Substitutions in a nanobody against a clostridial Hpt domain

The target is an Hpt domain-containing protein from Clostridia: MKENLVKLQNWGCDVEGALPRLINDEDFLLECIEQVSGDPAFEALGECLEKKDTEGAFEAAHSLKGIIANTGITPLFDIIVKIVEPLRLGEADGLEAYYKELLEKRSELQKVLGE

The starting nanobody, numbered sequentially along its chain: QVQLVESGGGPVEAGGSLRLSCAASGRIFDRYGLAWFRQAPGKEREFLSVLRWGSDSTSIADSVKGRFTMSRDPAKITVYLQMNGLKPEDTAVYYCAAGRLFSFSPDPDLNLNLDWGQGTQVTVSS

Predicted starting complex, target first:
């Protein structure tokens, strides 16, 4: 296993589960994880939450949940589900703390990818 | 949206070779890939290969590794699938697709939000 994927696995990514979904290609999986870490839906989610646009926030969060799950990024998945489920019910209040936690975890991921 | 046109299919004898082309038009982002799939009669669509546009790197499905290679024309928005050692079981419609990298999966249920070409028929006789 490539050194960068070992670091991601140690950080909490489900590398073994994600590889079959992404052609069993370690370089391809790594590139997909890099693309997820910079996805514009992270910022779109924050903007929608700030504007109280519950429908837009759900769409952004649901999109993030899907691509996070497919690439095996469990530390982000554990947070995004706490955001998606209230939004599915039309409830946007109290999600700012989870959103902040999500961005902090994304920053951790970006450091693992850059080191 | 990317428009894709495949060409180069046709009949070929077992053991032979073909080179498929996919000409892309429209906007291609560096984070996109261009990919080849195929669909044999009565089977689900099968992922074959992807070229990652920004990194210019390719990934090949294990089922065709060693026989098929993917490349691009550096002067055009065109990708190729070189198919060698063709077998009757390679008979299928071959499709080109474009989109974000995480949409290229062996699981066809995960191939969402891709732009598809019309397909080109490859028929391998025994």
């Amino acid at each position: 296993m490539k050194e960068n994927l070992v670091k991601l696995q140690n950080w909490g990514c489900d590398v073994e589960g994600a590889l079959p979904r992404l052609i069993n290609d370690e370089d391809f999986l790594l590139e997909c994880i890099e693309q997820v870490s910079g996805d514009p839906a992270f910022e779109a989610l924050g903007e929608c939450l700030e504007k109280k646009d519950t429908e837009g926030a759900f769409e952004a969060a649901h999109s993030l949940k899907g691509i996070i799950a497919n690439t095996g990024i469990t530390p982000l998945f554990d947070i995004i589900v706490k955001i998606v489920e209230p939004l599915r019910l039309g409830e946007a209040d109290g999600l700012e703390a989870y959103y902040k936690e999500l961005l902090e975890k994304r920053s951790e991921l970006q450091k693992v990818l850059g080191e | 949206q990317v428009q894709l046109v495949e060409s180069g299919g046709g009949p070929v004898e077992a053991g032979g070779s073909l080179r498929l082309s996919c000409a892309a038009s429209g906007r291609i982002f560096d984070r996109y890939g261009l990919a080849w799939f195929r669909q044999a009669p009565g089977k689900e669509r099968e992922f074959l290969s992807v070229l990652r546009w920004g990194s210019d790197s390719t990934s090949i499905a294990d089922s065709v590794k060693g026989r098929f290679t993917m490349s691009r024309d550096p002067a055009k928005i065109t990708v190729y699938l070189q198919m060698n050692g063709l077998k009757p079981e390679d008979t299928a419609v071959y499709y080109c697709a474009a989109g974000r990298l995480f949409s290229f999966s062996p699981d066809p249920d995960l191939n969402l939000n891709l732009d598809w070409g019309q397909g080109t028929q490859v028929t391998v006789s025994s």

Every structure and binding outcome here is a prediction, with nothing measured.

The first mutant combines Arg100Gly and Ser105Arg in the nanobody's CDR3. Arg100 forms a salt bridge with target Asp39, and Ser105 hydrogen bonds to the backbone of target Arg21. The pair is computed to be highly unfavorable, so the starting design stays. The model cannot place the mutant reliably. Glycine cannot make the salt bridge, and the new arginine may repel target Arg21.

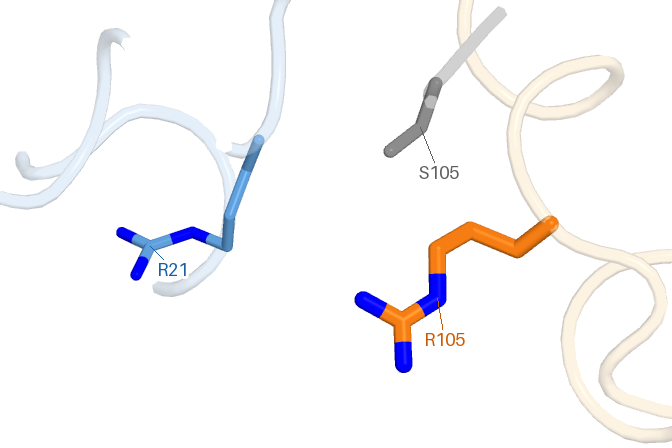
Ser105Arg overlaid on the earlier pose near target Arg21, with the old side chain gray, the new one orange and target residues blue. Dashes in these pictures mark polar contacts in a single prediction; only those that persist from model to model count as bonds in the text.

Next come Ser55Arg in CDR2 and Leu101Asn in CDR3. Ser55 grazes target Glu31, while Leu101 rests against target Phe28 and Gln35. This mutant is predicted to bind much more weakly and is dropped. Arg55 gains salt bridges to target Glu31 and Glu34, and Asn101 keeps leucine's neighbors while hydrogen bonding to Glu31. These additions may not repay the cost of putting a polar amide against an aromatic ring.

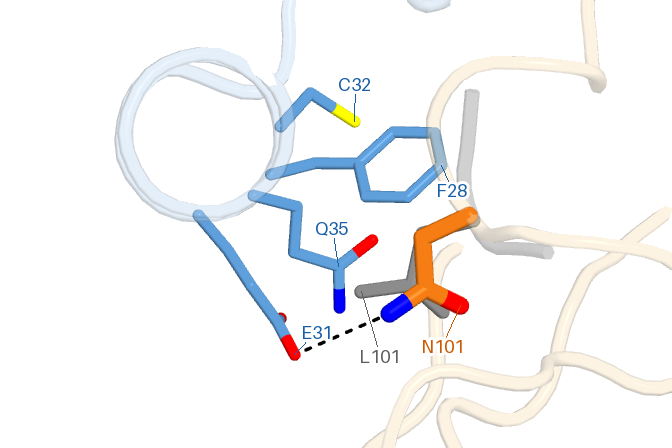
Leu101Asn beside target Phe28, Glu31, Cys32 and Gln35.

Asn111Gly and Leu112Ser change two CDR3 residues with no lasting target contact. The mutant is superior by the score and becomes the best design so far. Neither new residue engages the target, but nanobody Leu110 trades target Arg21 for Gly66, and nanobody Ser105 loses its bond to Arg21. The smaller residues may let the loop settle differently.

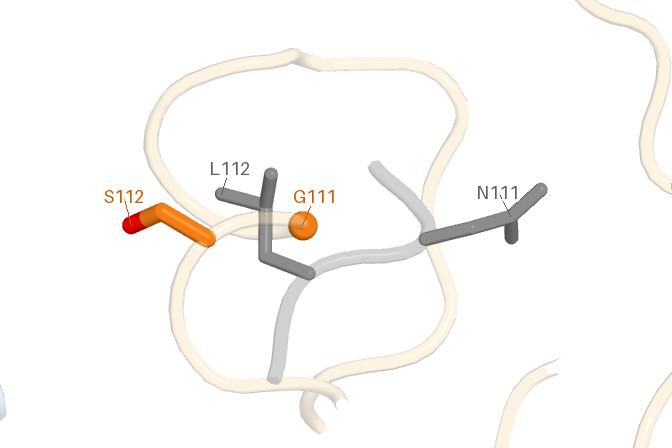
Asn111Gly and Leu112Ser, with no target residue near enough to draw.

On that background, Ser59Asp alters a CDR2 residue that hydrogen bonds to target Asp25, and Leu110Phe one that lies against target Gly66 and Asn70. By the model, this mutant is far less likely to bind, and it is discarded. The nanobody docks differently, with Asp59 out of steady contact and Phe110 against target Ser63 and Gly66. Repulsion between the aspartates is plausible, though the bulkier ring could contribute.

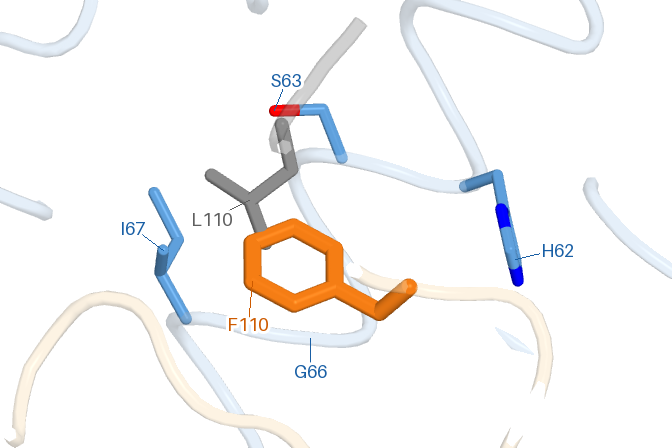
Leu110Phe near target His62, Ser63, Gly66 and Ile67, with the old nanobody overlaid on the new pose.

Asn113Gln lengthens a CDR3 side chain that has no consistent target partner. The substitution is computed to be favorable and joins the best design so far. Gln113 just reaches target Ser63 and Ile67, so the extra methylene probably brings the amide within range of that helix.

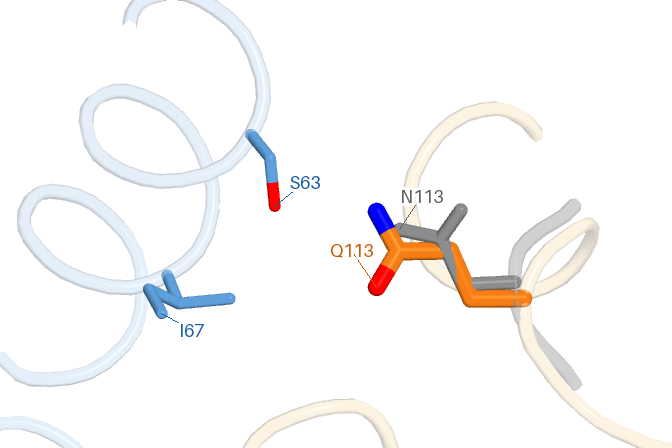
Asn113Gln beside target Ser63 and Ile67.

Arg52Ile and Ser59Asn both fall in CDR2. Arg52 lies against target Phe28 and pairs with target Glu31, while Ser59 touches target Ile23 and hydrogen bonds to Asp25. Predicted binding is much weaker, and neither is kept. No dependable pose emerges. Isoleucine gives up the salt bridge, and asparagine may fit poorly where a small hydroxyl sat.

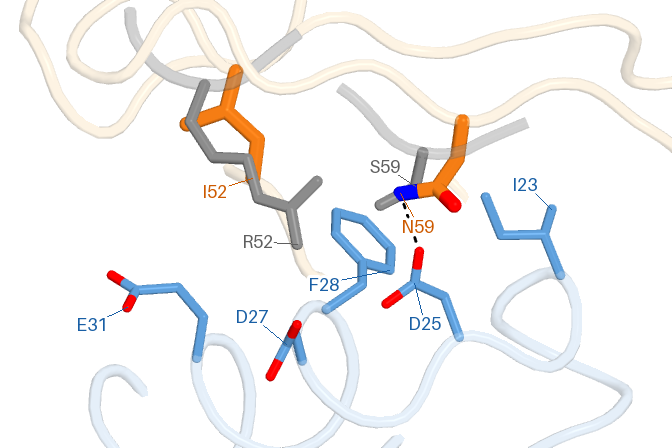
Ser59Asn and Arg52Ile near target Ile23, Asp25, Phe28 and Glu31.

Another mutant pairs Ser59Lys with Arg100Gly, changing the nanobody's partners for target Asp25 and Asp39 respectively. It is far inferior by the score and is set aside. The model finds no convincing complex. Lysine could in principle pair with Asp25, but any benefit may be outweighed by its length or by the lost Arg100 salt bridge.

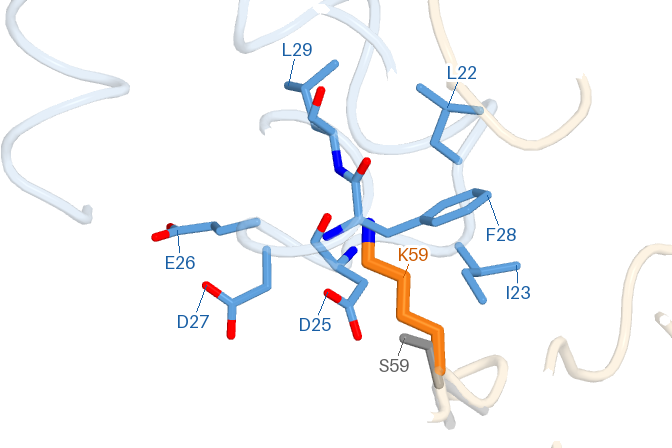
Ser59Lys overlaid on the earlier pose near target Ile23, Asp25 and Phe28.

Ser59Arg comes with Ser105Thr. Ser59 still sits against target Ile23 and Asp25, while Ser105 only brushes target Asn70. The model rates this mutant much less likely to bind, so it is dropped. Its placement is uncertain too. With acidic, neutral and basic replacements all faring badly, size may matter more than charge at position 59, although each came with a second substitution.

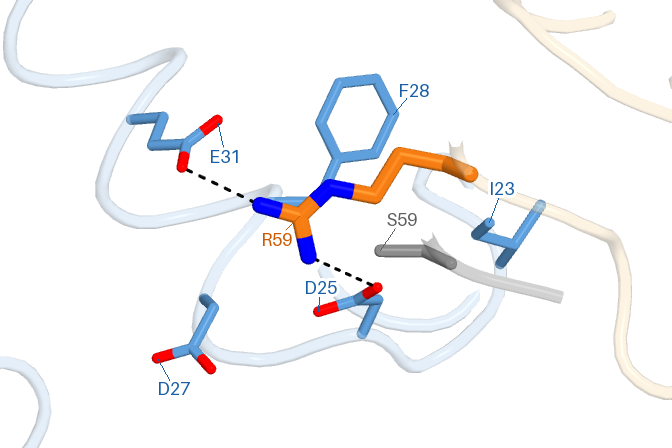
Ser59Arg near target Ile23, Asp25, Phe28 and Glu31.

Pro106Leu replaces a CDR3 proline that has no steady target contact at this stage. The mutant is predicted to bind more weakly, and proline stays. Leu106 makes a backbone hydrogen bond with the backbone of target Arg21, while nanobody Phe104 gains contact with target Phe28 and nanobody Ser105 bonds to target Asn70. These gains do not explain the result; proline's rigidity may help hold the loop's shape.

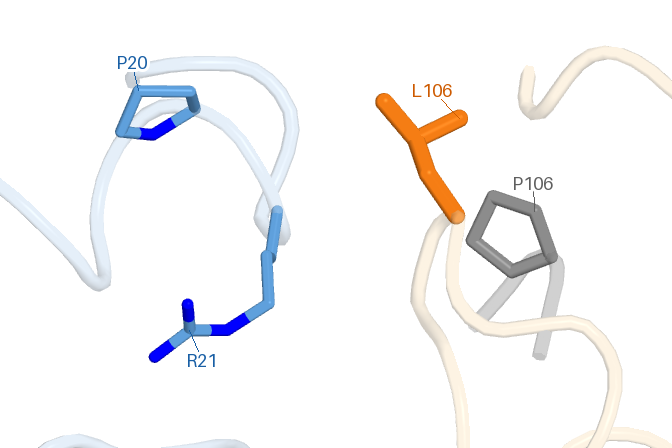
Pro106Leu beside target Pro20 and Arg21.

Phe104Gln and Ser105Thr change adjacent CDR3 residues. Phe104 lightly touches target Arg21, Leu22, Phe28 and Asn70, and Ser105 skims the same Asn70. Together they are computed to be strongly unfavorable and are not kept. The pose shifts, with Gln104 bonding backbone to backbone with target Arg21 and Thr105 out of contact. New contacts form with target Glu31, Cys32 and Gln35, but nanobody Arg31, Ser59 and Ala61 lose contacts with target Gln35, Asp25 and Ile23, respectively. The aromatic ring may help seat the loop.

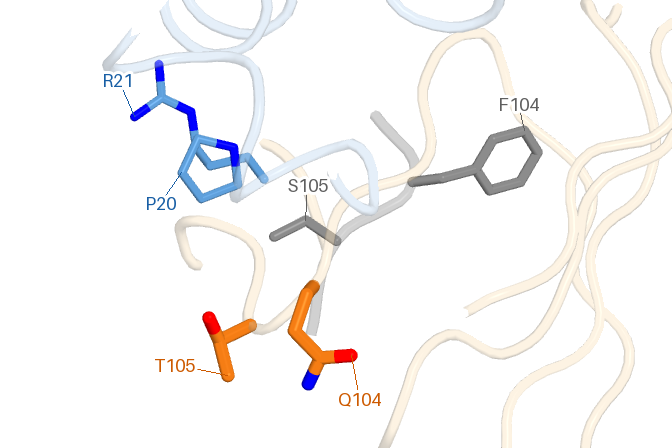
Phe104Gln and Ser105Thr near target Pro20 and Arg21, with the old nanobody overlaid on the new pose.

Gln113Phe puts a ring where glutamine lightly meets target Ser63 and Ile67. By the score the mutant is inferior, so glutamine remains. Phe113 does rest against Ser63, but a side chain unable to form ordinary hydrogen bonds is probably a poorer partner for that hydroxyl.

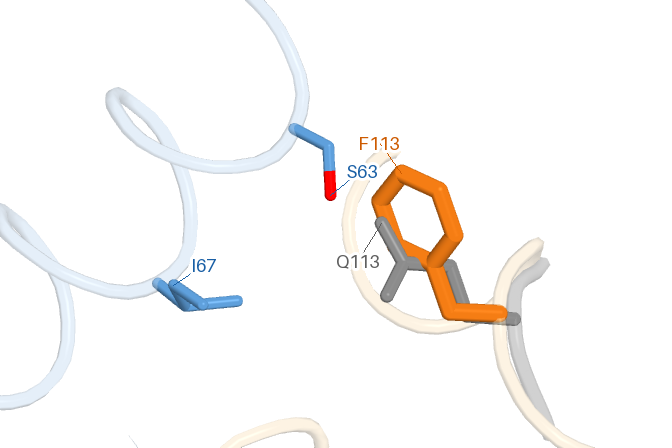
Gln113Phe beside target Ser63 and Ile67.

Val50Arg in CDR2 is combined with Phe104Tyr. Val50 presses against target Phe28, which Phe104 also grazes. This mutant is far less likely to bind, by the model, and is discarded. It yields no trustworthy pose. A long, charged side chain in a compact hydrophobic contact is the likelier problem, though tyrosine's hydroxyl cannot be ruled out.

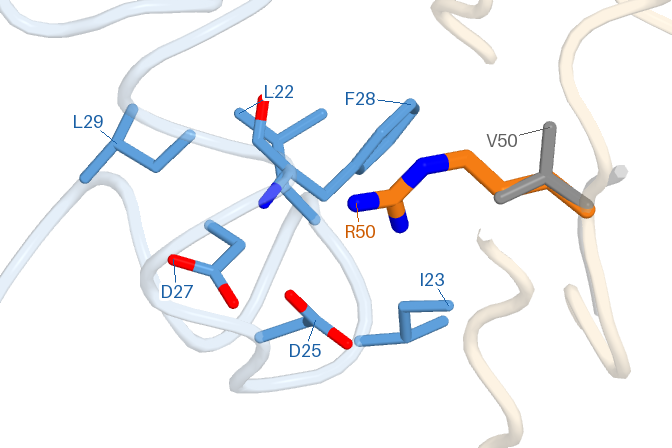
Val50Arg overlaid on the earlier pose near target Leu22, Ile23, Asp25 and Phe28.

Arg31Leu changes a CDR1 residue whose backbone hydrogen bonds to target Gln35, and Phe104Ile replaces the ring with its several light contacts. The prediction is much weaker binding, so neither carries forward. Leu31 keeps the backbone bond, while Ile104 only grazes target Leu22. Isoleucine may fill the ring's space poorly, and losing a positive charge near an acidic surface could also hurt.

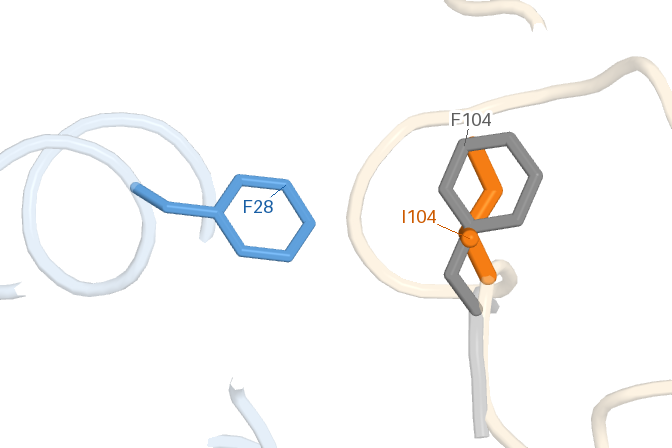
Phe104Ile beside target Phe28.

Ser57Arg in CDR2 is paired with Phe102Gly in CDR3. Ser57 has no stable contact, whereas Phe102 lies against target Cys32, Gln35, Val36 and Ile67 and bonds through its backbone to target Asn70. The mutant is predicted to bind much more tightly and becomes the best design so far. Arg57 forms a salt bridge with target Glu31, and Gly102 keeps the backbone bond. Nanobody Arg100 now also reaches target Ser63 and Ile67, and framework Phe47 meets target Leu22. The new charge pair may help, and removing the ring may let CDR3 sit closer, but their shares cannot be separated.

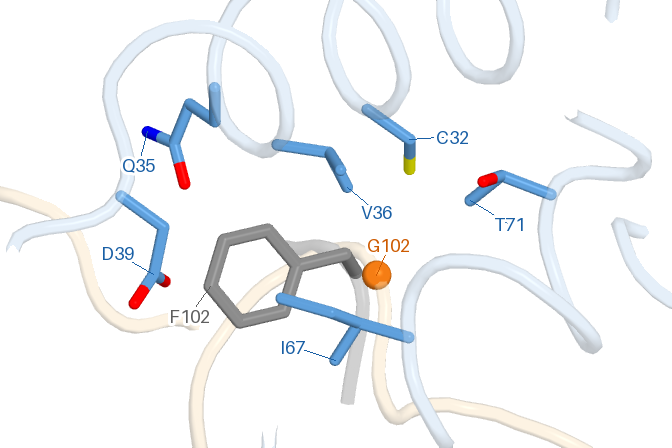
Phe102Gly near target Cys32, Gln35, Val36 and Ile67.

From there, Arg31His and Phe104Gly are tried. Arg31 now has a salt bridge to target Asp39 besides its backbone bond to target Gln35, and Phe104's backbone bonds to target Asn70. The combination is computed to be very unfavorable and is dropped. His31 keeps the bond to Gln35 and rests against it but loses the salt bridge, and Gly104 scarcely reaches Asn70. Nanobody Leu110 gains target Ala69, while nanobody Pro106 leaves target Arg21. Both the missing charge and a looser loop could contribute.

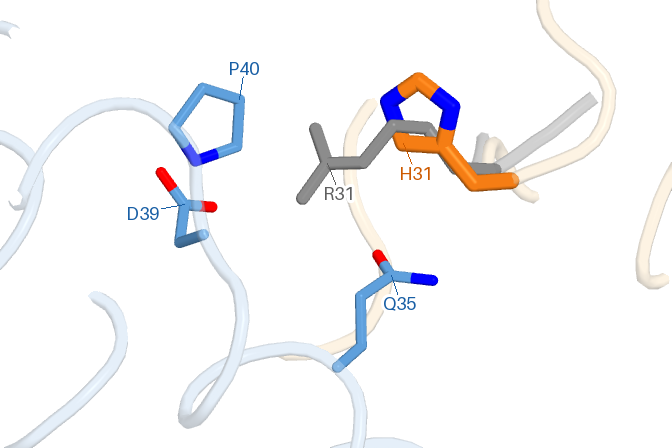
Arg31His beside target Gln35, Asp39 and Pro40.

Arg52Glu comes with Gly102Phe. Arg52 contacts target Phe28 and pairs with target Glu31, and Gly102 bonds through its backbone to target Asn70. The mutant is far inferior by the score, leaving the best design so far unchanged. The model settles on no reliable pose. Earlier designs docked with Phe102, so placing a glutamate opposite target Glu31 is the stronger suspect.

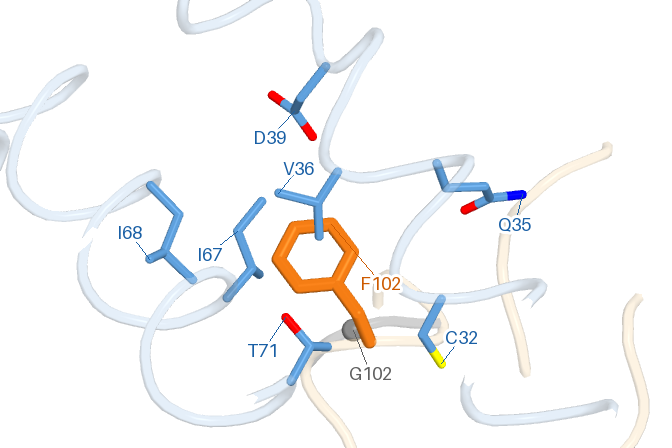
Gly102Phe overlaid on the earlier pose near target Cys32, Gln35, Val36 and Ile67.

The best design overall carries Ser57Arg, Phe102Gly, Asn111Gly, Leu112Ser and Asn113Gln. It has a confidently modelled interface and is predicted to bind much more tightly than the start.

Its sequence is: QVQLVESGGGPVEAGGSLRLSCAASGRIFDRYGLAWFRQAPGKEREFLSVLRWGSDRTSIADSVKGRFTMSRDPAKITVYLQMNGLKPEDTAVYYCAAGRLGSFSPDPDLGSQLDWGQGTQVTVSS

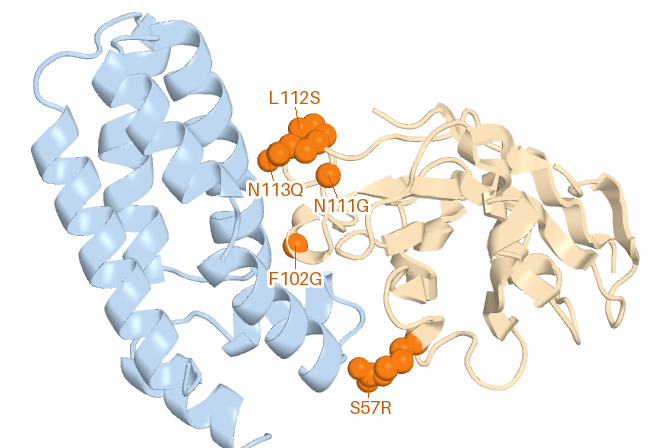
The final complex, with the target pale blue, the nanobody pale orange and the changed side chains as orange spheres.

The predictions favor well-placed positive charge against this target's acidic residues: nanobody Arg52 and Arg57 at target Glu31, and nanobody Arg31 and Arg100 at target Asp39. Around target Phe28 they favor hydrophobic side chains, supplied by nanobody Phe47, Val50 and Leu101. Target Asp25 seems best served by the small hydroxyl of nanobody Ser59, and target Ser63 by nanobody Gln113, whose amide can hydrogen bond there. Target Asn70 takes hydrogen bonds from nanobody Ser105 and the backbone at 102 and 104, in a CDR3 that fares best with Gly102, Phe104, Pro106, Leu110 and small residues at 111 and 112.

The predictions disfavor acidic residues facing the target's carboxylates, anything larger at nanobody position 59, polar replacements at 50 or 101, and loss of the Phe104 ring, although these lessons all come from paired substitutions. Extra contacts alone are a poor guide, since several mutants gain them and are still predicted to bind more weakly.